# Shaping a nanobody against a Bacillus cereus group nucleotidyltransferase domain

A glutamine on the target's N-terminal helix sits in the middle of this binding site, within reach of both CDR1 and CDR3 of a 114-residue nanobody. The target is a nucleotidyltransferase domain-containing protein from the Bacillus cereus group, possibly just one domain of it. All structures and binding outcomes here are computed, and nothing has been measured.

Target sequence: MNEKAQKELHTLVKQITNTNQEVVKVILFGSYAYGSPNEDSDFDLCVLVNDTVENVREIRKQIHLSVYEIMETPIDLMVYQVSKFKARASNVVTLEYKIDKEGVVLHGEQ

Starting nanobody: QVQLVESGGGLVQVGGSLRLSCVVSGSLFDISSVGWYRQAPGKRREMVADISEDGSTKYAGSVKGRFTISRDNAKKTSYLQMNNVKPEDTGVYYCRLKLLFQYWGQGTQVTVSS

Predicted structure:
Amino acid sequence: MNEKAQKELHTLVKQITNTNQEVVKVILFGSYAYGSPNEDSDFDLCVLVNDTVENVREIRKQIHLSVYEIMETPIDLMVYQVSKFKARASNVVTLEYKIDKEGVVLHGEQ
Amino acid sequence: QVQLVESGGGLVQVGGSLRLSCVVSGSLFDISSVGWYRQAPGKRREMVADISEDGSTKYAGSVKGRFTISRDNAKKTSYLQMNNVKPEDTGVYYCRLKLLFQYWGQGTQVTVSS
């Protein structure tokens, strides 16, 4: 991953975590994490939020709005409560399993 | 391209002082953490000190109060000030830059003479 993409991701994650206090973890997945990205590739971000969040759809909207003005490469957001992500990631055939095992942790404990 | 070059190593007497420098090329320095590690012959590489992008520091217990890590973002350089050195401080000192990936320098030798 080139230096420009690393700087973009750093800026995005910093904005997400500074403006959305319920965010506990951010994981990069998809082509930038373990594939061959091209100039049309999005940043695929998996965002884990506190289990106290009841409306993940609203939090996803708030996260997207918080980065809209600084975003250069488009982002694709998947948002989960921590416990729901862990439950799905326990099944080896899921996308969440792959994100958990092979994703690049950008924020939070690995 | 990210490259790290350590300098300032050499021979120092017990109780003396030495300052190591790590110059980082490329554009990632300001947003990365910088660490200093050391490896004595026959031993594993161990963390000595770390400085985050915001300036927060962390030290190994064996060097607290004697070593100081710092960074100068304008020069893209980290420093390790080594004071009151001891024979057990002898080894090769490595600089490490960490953001999403880790980058290592080639190392600089520090030898503490009795």

Numbering is sequential along each chain, with no antibody scheme. That glutamine is target Gln6, and its helix also presents Glu3, Lys7, Leu9, His10 and Lys14. Nearby are the target's Met1 and a strand carrying Val104 to Leu106.

Each round mutates the binder and compares the result with the template, meaning the best design so far.

## Round 1: S27I + L28D

In CDR1, binder Ser27 hydrogen-bonds to target Glu3 through its backbone and side chain, while binder Leu28 rests against target Glu3, Gln6 and Lys7. The predicted consequence of S27I + L28D is greatly weakened binding.

No reliable pose emerges. Isoleucine lacks the hydroxyl, and aspartate brings negative charge near Glu3, so either could be responsible.

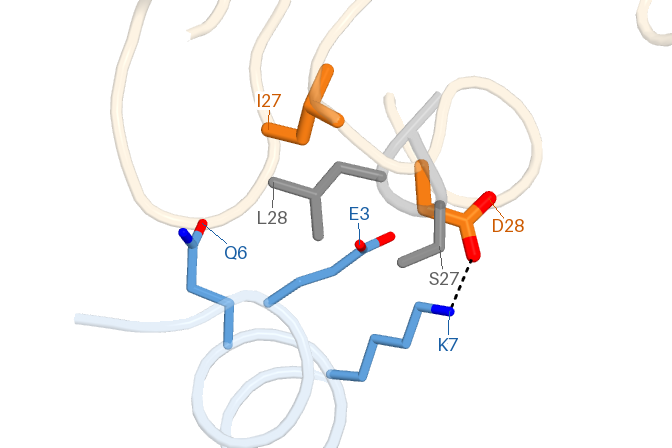
S27I + L28D beside target Glu3, Gln6 and Lys7, with old side chains in gray, new ones in orange and target residues in blue. The close-ups each come from a single predicted structure, whose polar contacts are dashed; the description keeps to bonds found in a majority of the models.

## Round 2: G26F + L28V

Binder Gly26 in CDR1 only grazes target Glu3, and Leu28 covers target Glu3, Gln6 and Lys7. G26F + L28V renders the binder far less potent in the prediction.

Its placement is uncertain. Valine may be too short to reach the helix, or phenylalanine may crowd the loop.

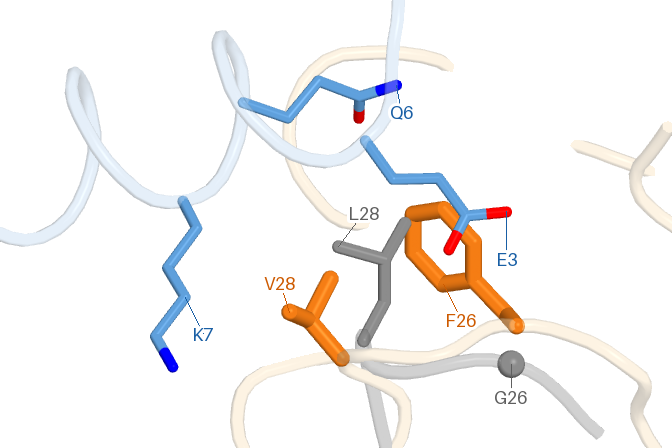
G26F + L28V near target Glu3, Gln6 and Lys7.

## Round 3: S27T

Binder Ser27 supplies both backbone and side-chain hydrogen bonds to target Glu3. Computationally, the binder carrying S27T binds comparably to the template, which stays unchanged.

Thr27 keeps those bonds and adds one to target Lys7, while binder Glu53 loses its hydrogen bond to target His10. Retaining a small hydroxyl side chain probably explains the tolerance.

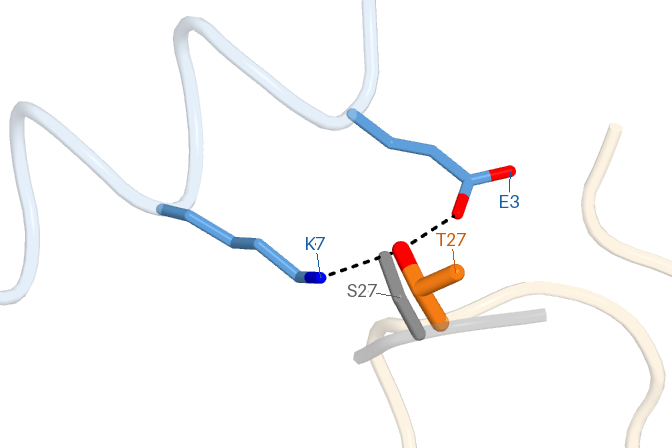
S27T with target Glu3 and Lys7.

## Round 4: G26N

Binder Gly26 makes only glancing contact with target Glu3. The modelled consequence of G26N is sharply weakened binding.

The complex has no dependable pose, so lost contacts offer no explanation. Glycine allows backbone angles that other residues find costly, and CDR1 may need that freedom.

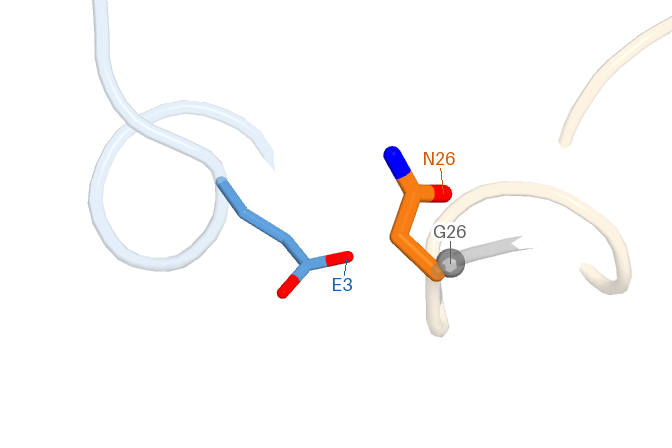
G26N next to target Glu3.

## Round 5: S27T + I31L

Binder Ser27 bonds to target Glu3, and binder Ile31, also in CDR1, lies against target Lys7 and His10. S27T + I31L is predicted to leave the binder about as potent as the template, and neither mutation is kept.

Thr27 behaves as in round 3, and the Glu53 bond to target His10 again disappears. Leu31 covers the same residues as isoleucine, while binder Leu100 picks up target Leu9. Either aliphatic shape seems to fit at 31.

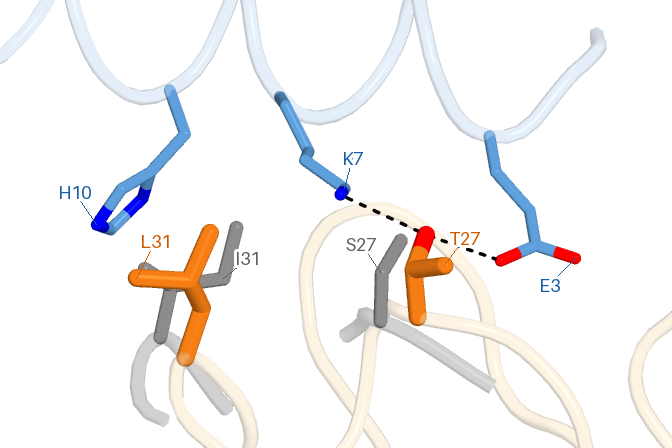
S27T + I31L with target Glu3, Lys7 and His10.

## Round 6: F101N

In CDR3, binder Phe101 leans on target Met1 and Gln6. Computationally, the binder carrying F101N binds less favorably than the template.

Asn101 still touches both, gaining a hydrogen bond to the Met1 backbone and another from its own backbone to Gln6. Binder Leu100 also reaches target Leu9. Polar groups pay to shed water, so the new bonds may not make up for the lost hydrophobic surface.

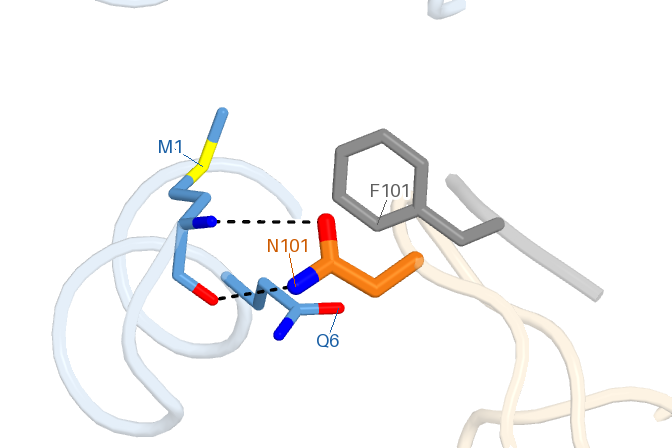
F101N with target Met1 and Gln6.

## Round 7: G26R + L99F

Binder Gly26 brushes target Glu3, and binder Leu99 in CDR3 scarcely reaches target Gln6 and His10. The expected consequence of G26R + L99F is much weaker binding.

No trustworthy pose results. Round 4 makes the loss of glycine a suspect, but this pair cannot separate the two mutations.

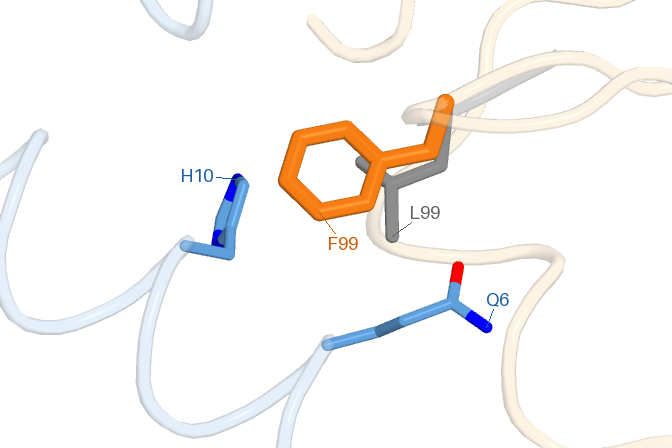
L99F with target Gln6 and His10.

## Round 8: E53Y

Binder Glu53 in CDR2 hydrogen-bonds to target His10 and forms a salt bridge with target Lys14. E53Y renders the modelled binder far less potent.

The nanobody is no longer placed with confidence. Tyrosine is bulky and neutral, so it probably cannot replace a carboxylate facing this basic stretch of helix.

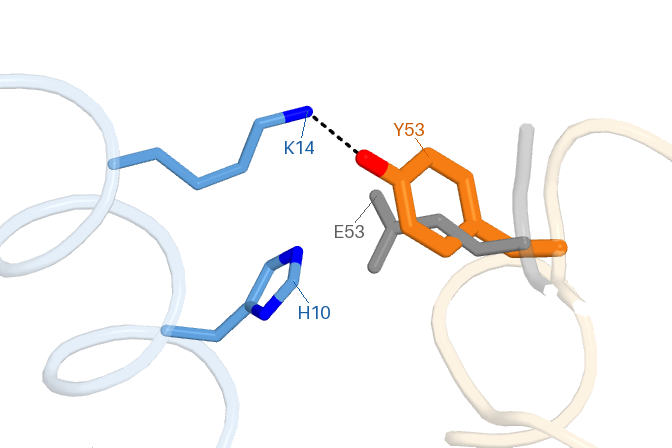
E53Y near target His10 and Lys14.

## Round 9: G26R + S27T

Both positions face target Glu3, with binder Gly26 skimming it and Ser27 hydrogen-bonding to it. Computationally, the binder carrying G26R + S27T binds far less favorably than the template.

The pose is unresolved. Since S27T alone is tolerated, G26R is the likely cause, even though arginine might look like a natural partner for Glu3.

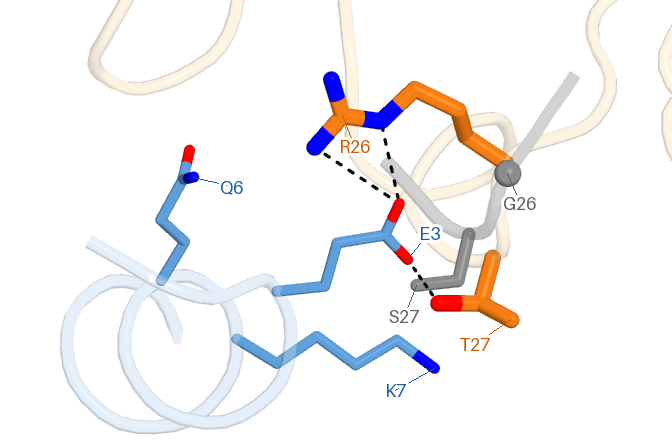
G26R + S27T near target Glu3, Gln6 and Lys7.

## Round 10: L99F + Q102E

Binder Leu99 sits at the edge of contact with target Gln6 and His10, and Gln102 in CDR3 has no consistent target partner. The predicted consequence of L99F + Q102E is strengthened binding, making this the new template.

Phe99 now packs against Gln6 and His10, while Glu102 remains without a steady contact. Binder Leu28 loses its packing on target Lys7, as does Leu100 on target Gln6. The ring plausibly fills space that leucine leaves open, although neither mutation is tested alone.

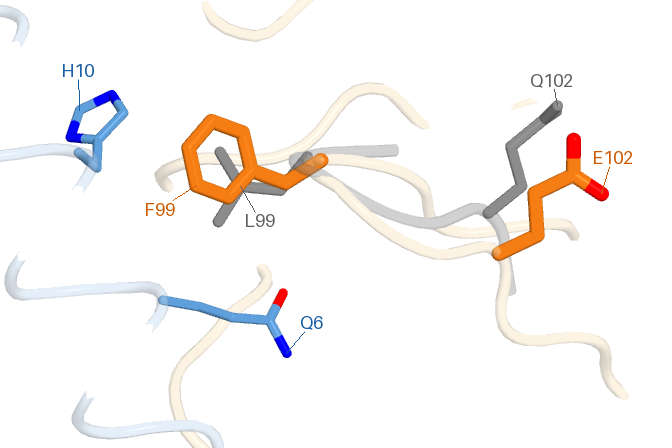
L99F + Q102E with target Gln6 and His10.

## Round 11: L28R

In this template, binder Leu28 lies against target Glu3 and Gln6. L28R is predicted to render the binder far less potent.

There is no convincing pose. Arginine could pair with Glu3 in principle, but it is long, charged and close to target Lys7, and it probably fits poorly where leucine sits.

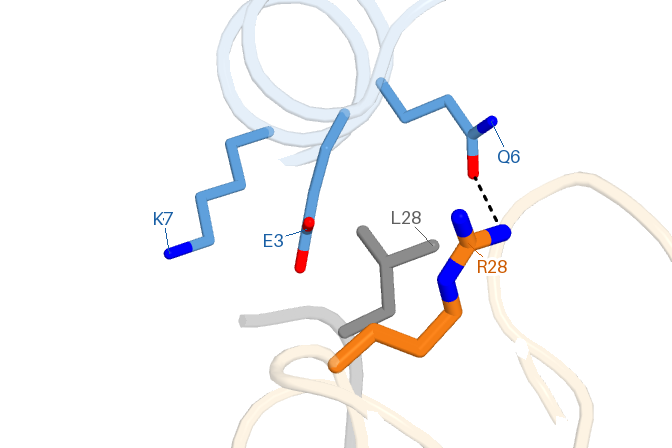
L28R near target Glu3, Gln6 and Lys7.

## Round 12: D30Q + E53H

Binder Asp30 in CDR1 just brushes target Lys7, and binder Glu53 hydrogen-bonds to target His10. Computationally, the binder carrying D30Q + E53H compares very unfavorably with the template.

No clear binding arrangement appears. Both mutations remove negative charge opposite a lysine-bearing surface. That fits round 8, though their separate effects are unknown.

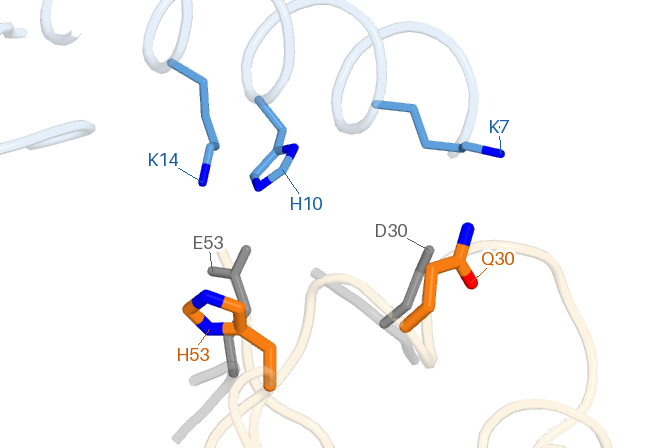
D30Q + E53H near target Lys7, His10 and Lys14.

## Round 13: S27W

Binder Ser27 now makes backbone hydrogen bonds to target Glu3 and Lys7, bonds to Glu3 through its hydroxyl, and packs against Lys7. The modelled consequence of S27W is severely weakened binding.

Trp27 retains the backbone bonds and lies against target Glu3 and Lys4, but the side-chain bond and the Lys7 packing are gone. A large ring appears to be a poor substitute for a small hydroxyl here.

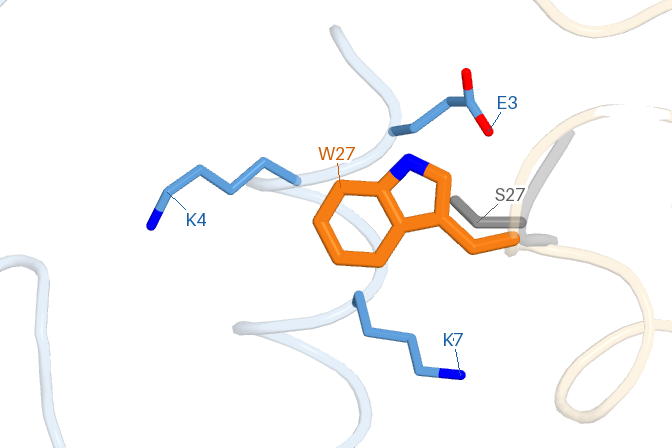
S27W with target Glu3, Lys4 and Lys7.

## Round 14: F99T + Y103W

Binder Phe99 covers target Gln6 and His10, while binder Tyr103 in CDR3 hydrogen-bonds to Gln6. F99T + Y103W renders the binder much less potent in the prediction.

The model settles on no firm pose. The pair removes both a packing ring and a hydroxyl around Gln6, and either loss could matter.

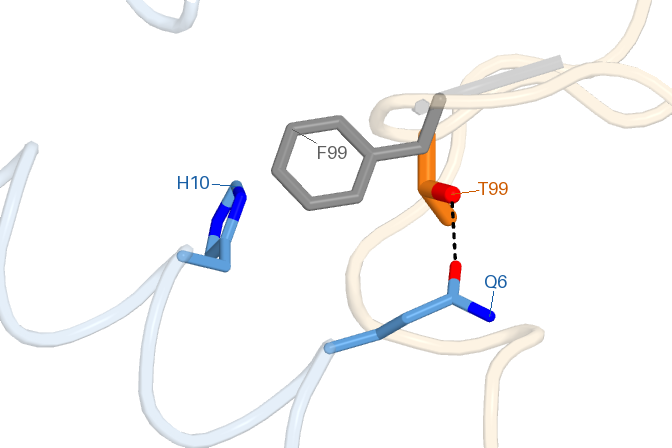
F99T with target Gln6 and His10.

## Round 15: Y103W

Here only binder Tyr103, with its hydrogen bond to target Gln6, is changed. Computationally, the binder carrying Y103W binds far less favorably than the template.

Trp103 hardly reaches Gln6. Binder Gln1 also loses its backbone bond to target Glu3, although Leu28 regains target Lys7. Tryptophan's ring NH apparently cannot stand in for the tyrosine hydroxyl, and this mutation alone could account for round 14.

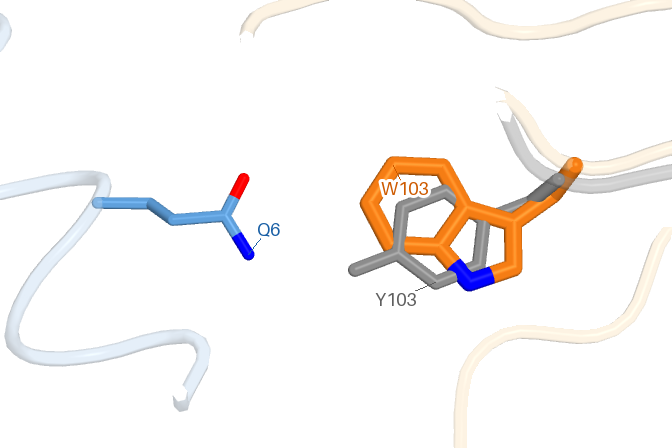
Y103W beside target Gln6.

## Round 16: L28Y

Binder Leu28 is tucked against target Glu3 and Gln6. The predicted consequence of L28Y is a large loss of binding.

The pose becomes unreliable. With both tyrosine and arginine faring badly on their own, this spot seems to call for leucine's moderate size and nonpolar shape.

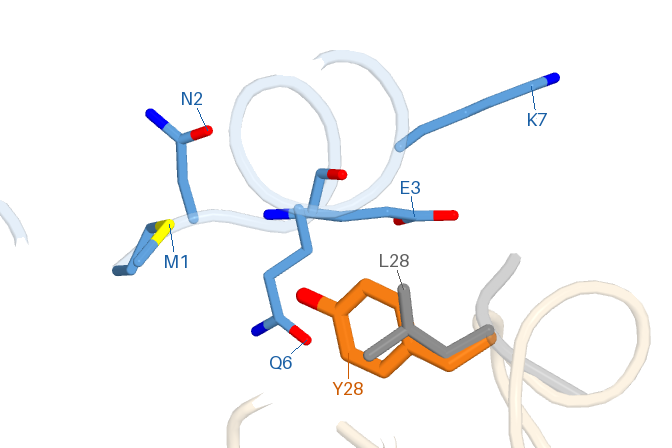
L28Y near target Met1, Glu3, Gln6 and Lys7.

## Round 17: L100A

Binder Leu100 in CDR3 contacts target Met1 and Leu106. L100A is predicted to render the binder more potent, and it joins the template.

Ala100 only lightly touches target Met1, Gln6, Val104 and Leu106, but its neighbors gain. Binder Phe99 now reaches target Leu9 and Leu106, and binder Phe101 reaches target Val104. Trimming the side chain probably lets the loop settle closer to this hydrophobic patch.

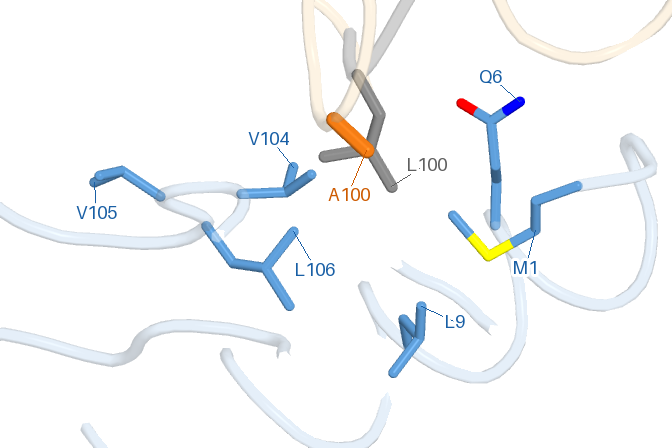
L100A with target Met1, Gln6, Leu9, Val104 and Leu106.

## Round 18: F101I

Binder Phe101 rests on target Met1, Gln6 and Val104. Computationally, the binder carrying F101I binds more favorably than the template and replaces it.

Ile101 gives up Val104, keeps Met1 and Gln6, and adds a backbone hydrogen bond to Gln6. Asn101 makes that bond too in round 6, on an earlier template, yet fares worse. Isoleucine may succeed by allowing the bond while staying hydrophobic.

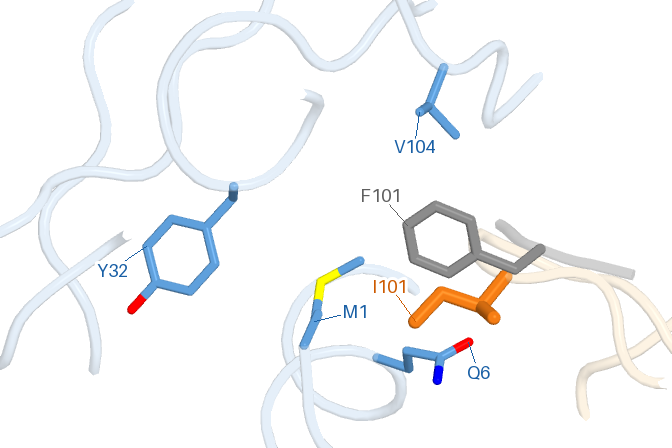
F101I with target Met1, Gln6, Tyr32 and Val104.

## Round 19: F99S

Binder Phe99 spans target Gln6, Leu9, His10 and Leu106. The expected consequence of F99S is greatly weakened binding, so the template stands.

Ser99 offers only a hydrogen bond to Gln6. Binder Ser27 gains a bond to target Lys7, but Leu28 loses its packing there. Binder Ala100 shifts from target Gln6 to Met1, and Ile101 loses its backbone bond to Gln6. The ring seems both to cover the patch and to position the loop.

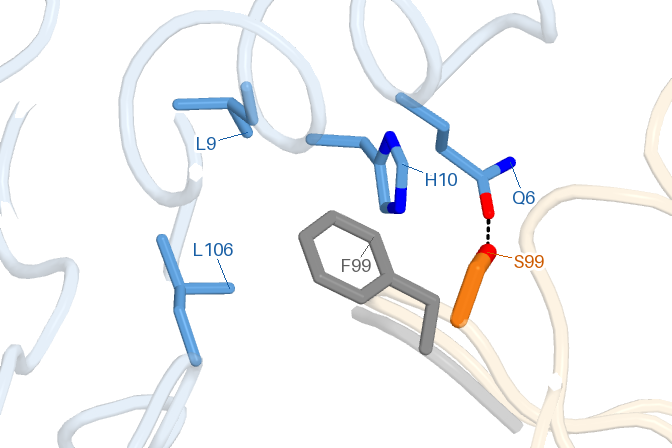
F99S with target Gln6, Leu9, His10 and Leu106.

## The best design

The round 18 design is the best overall, carrying L99F + L100A + F101I + Q102E, all in CDR3. It is predicted to bind far better than the starting nanobody, with a confidently modelled interface.

Final sequence: QVQLVESGGGLVQVGGSLRLSCVVSGSLFDISSVGWYRQAPGKRREMVADISEDGSTKYAGSVKGRFTISRDNAKKTSYLQMNNVKPEDTGVYYCRLKFAIEYWGQGTQVTVSS

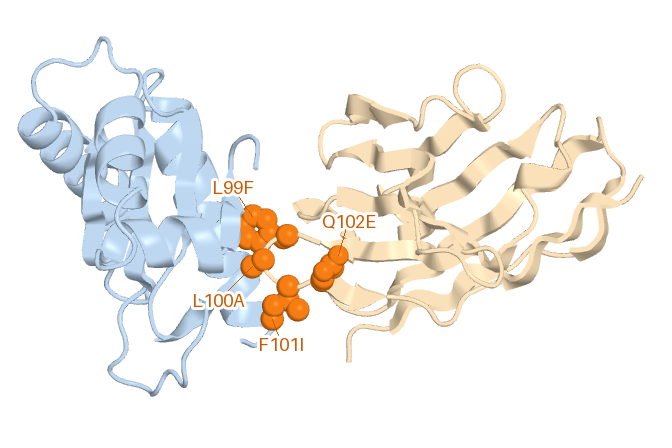
The whole final complex, with the target in pale blue, the binder in pale orange and side chains that differ from the start as orange spheres.

## What this target wants from a binder

Around target Gln6, the predictions favor a closely fitted CDR3. That means phenylalanine at binder position 99 to cover target Leu9, His10 and Leu106, a small alanine at 100, and isoleucine at 101 against target Met1. Tyr103 supplies a hydrogen bond to Gln6. Glu102 is carried along without any separate evidence of benefit.

Along the helix, they favor keeping binder Gly26, serine or threonine at 27 for target Glu3, and Leu28 against target Glu3, Gln6 and Lys7. Isoleucine or leucine serves at binder position 31, and the acidic binder Glu53 suits target His10 and Lys14.

They disfavor replacing the binder's Gly26, adding bulk at 27 or 28, losing the acid at 53, and putting tryptophan at 103. Small polar residues at 99 or 101 also fare worse in the models, even when they form new hydrogen bonds.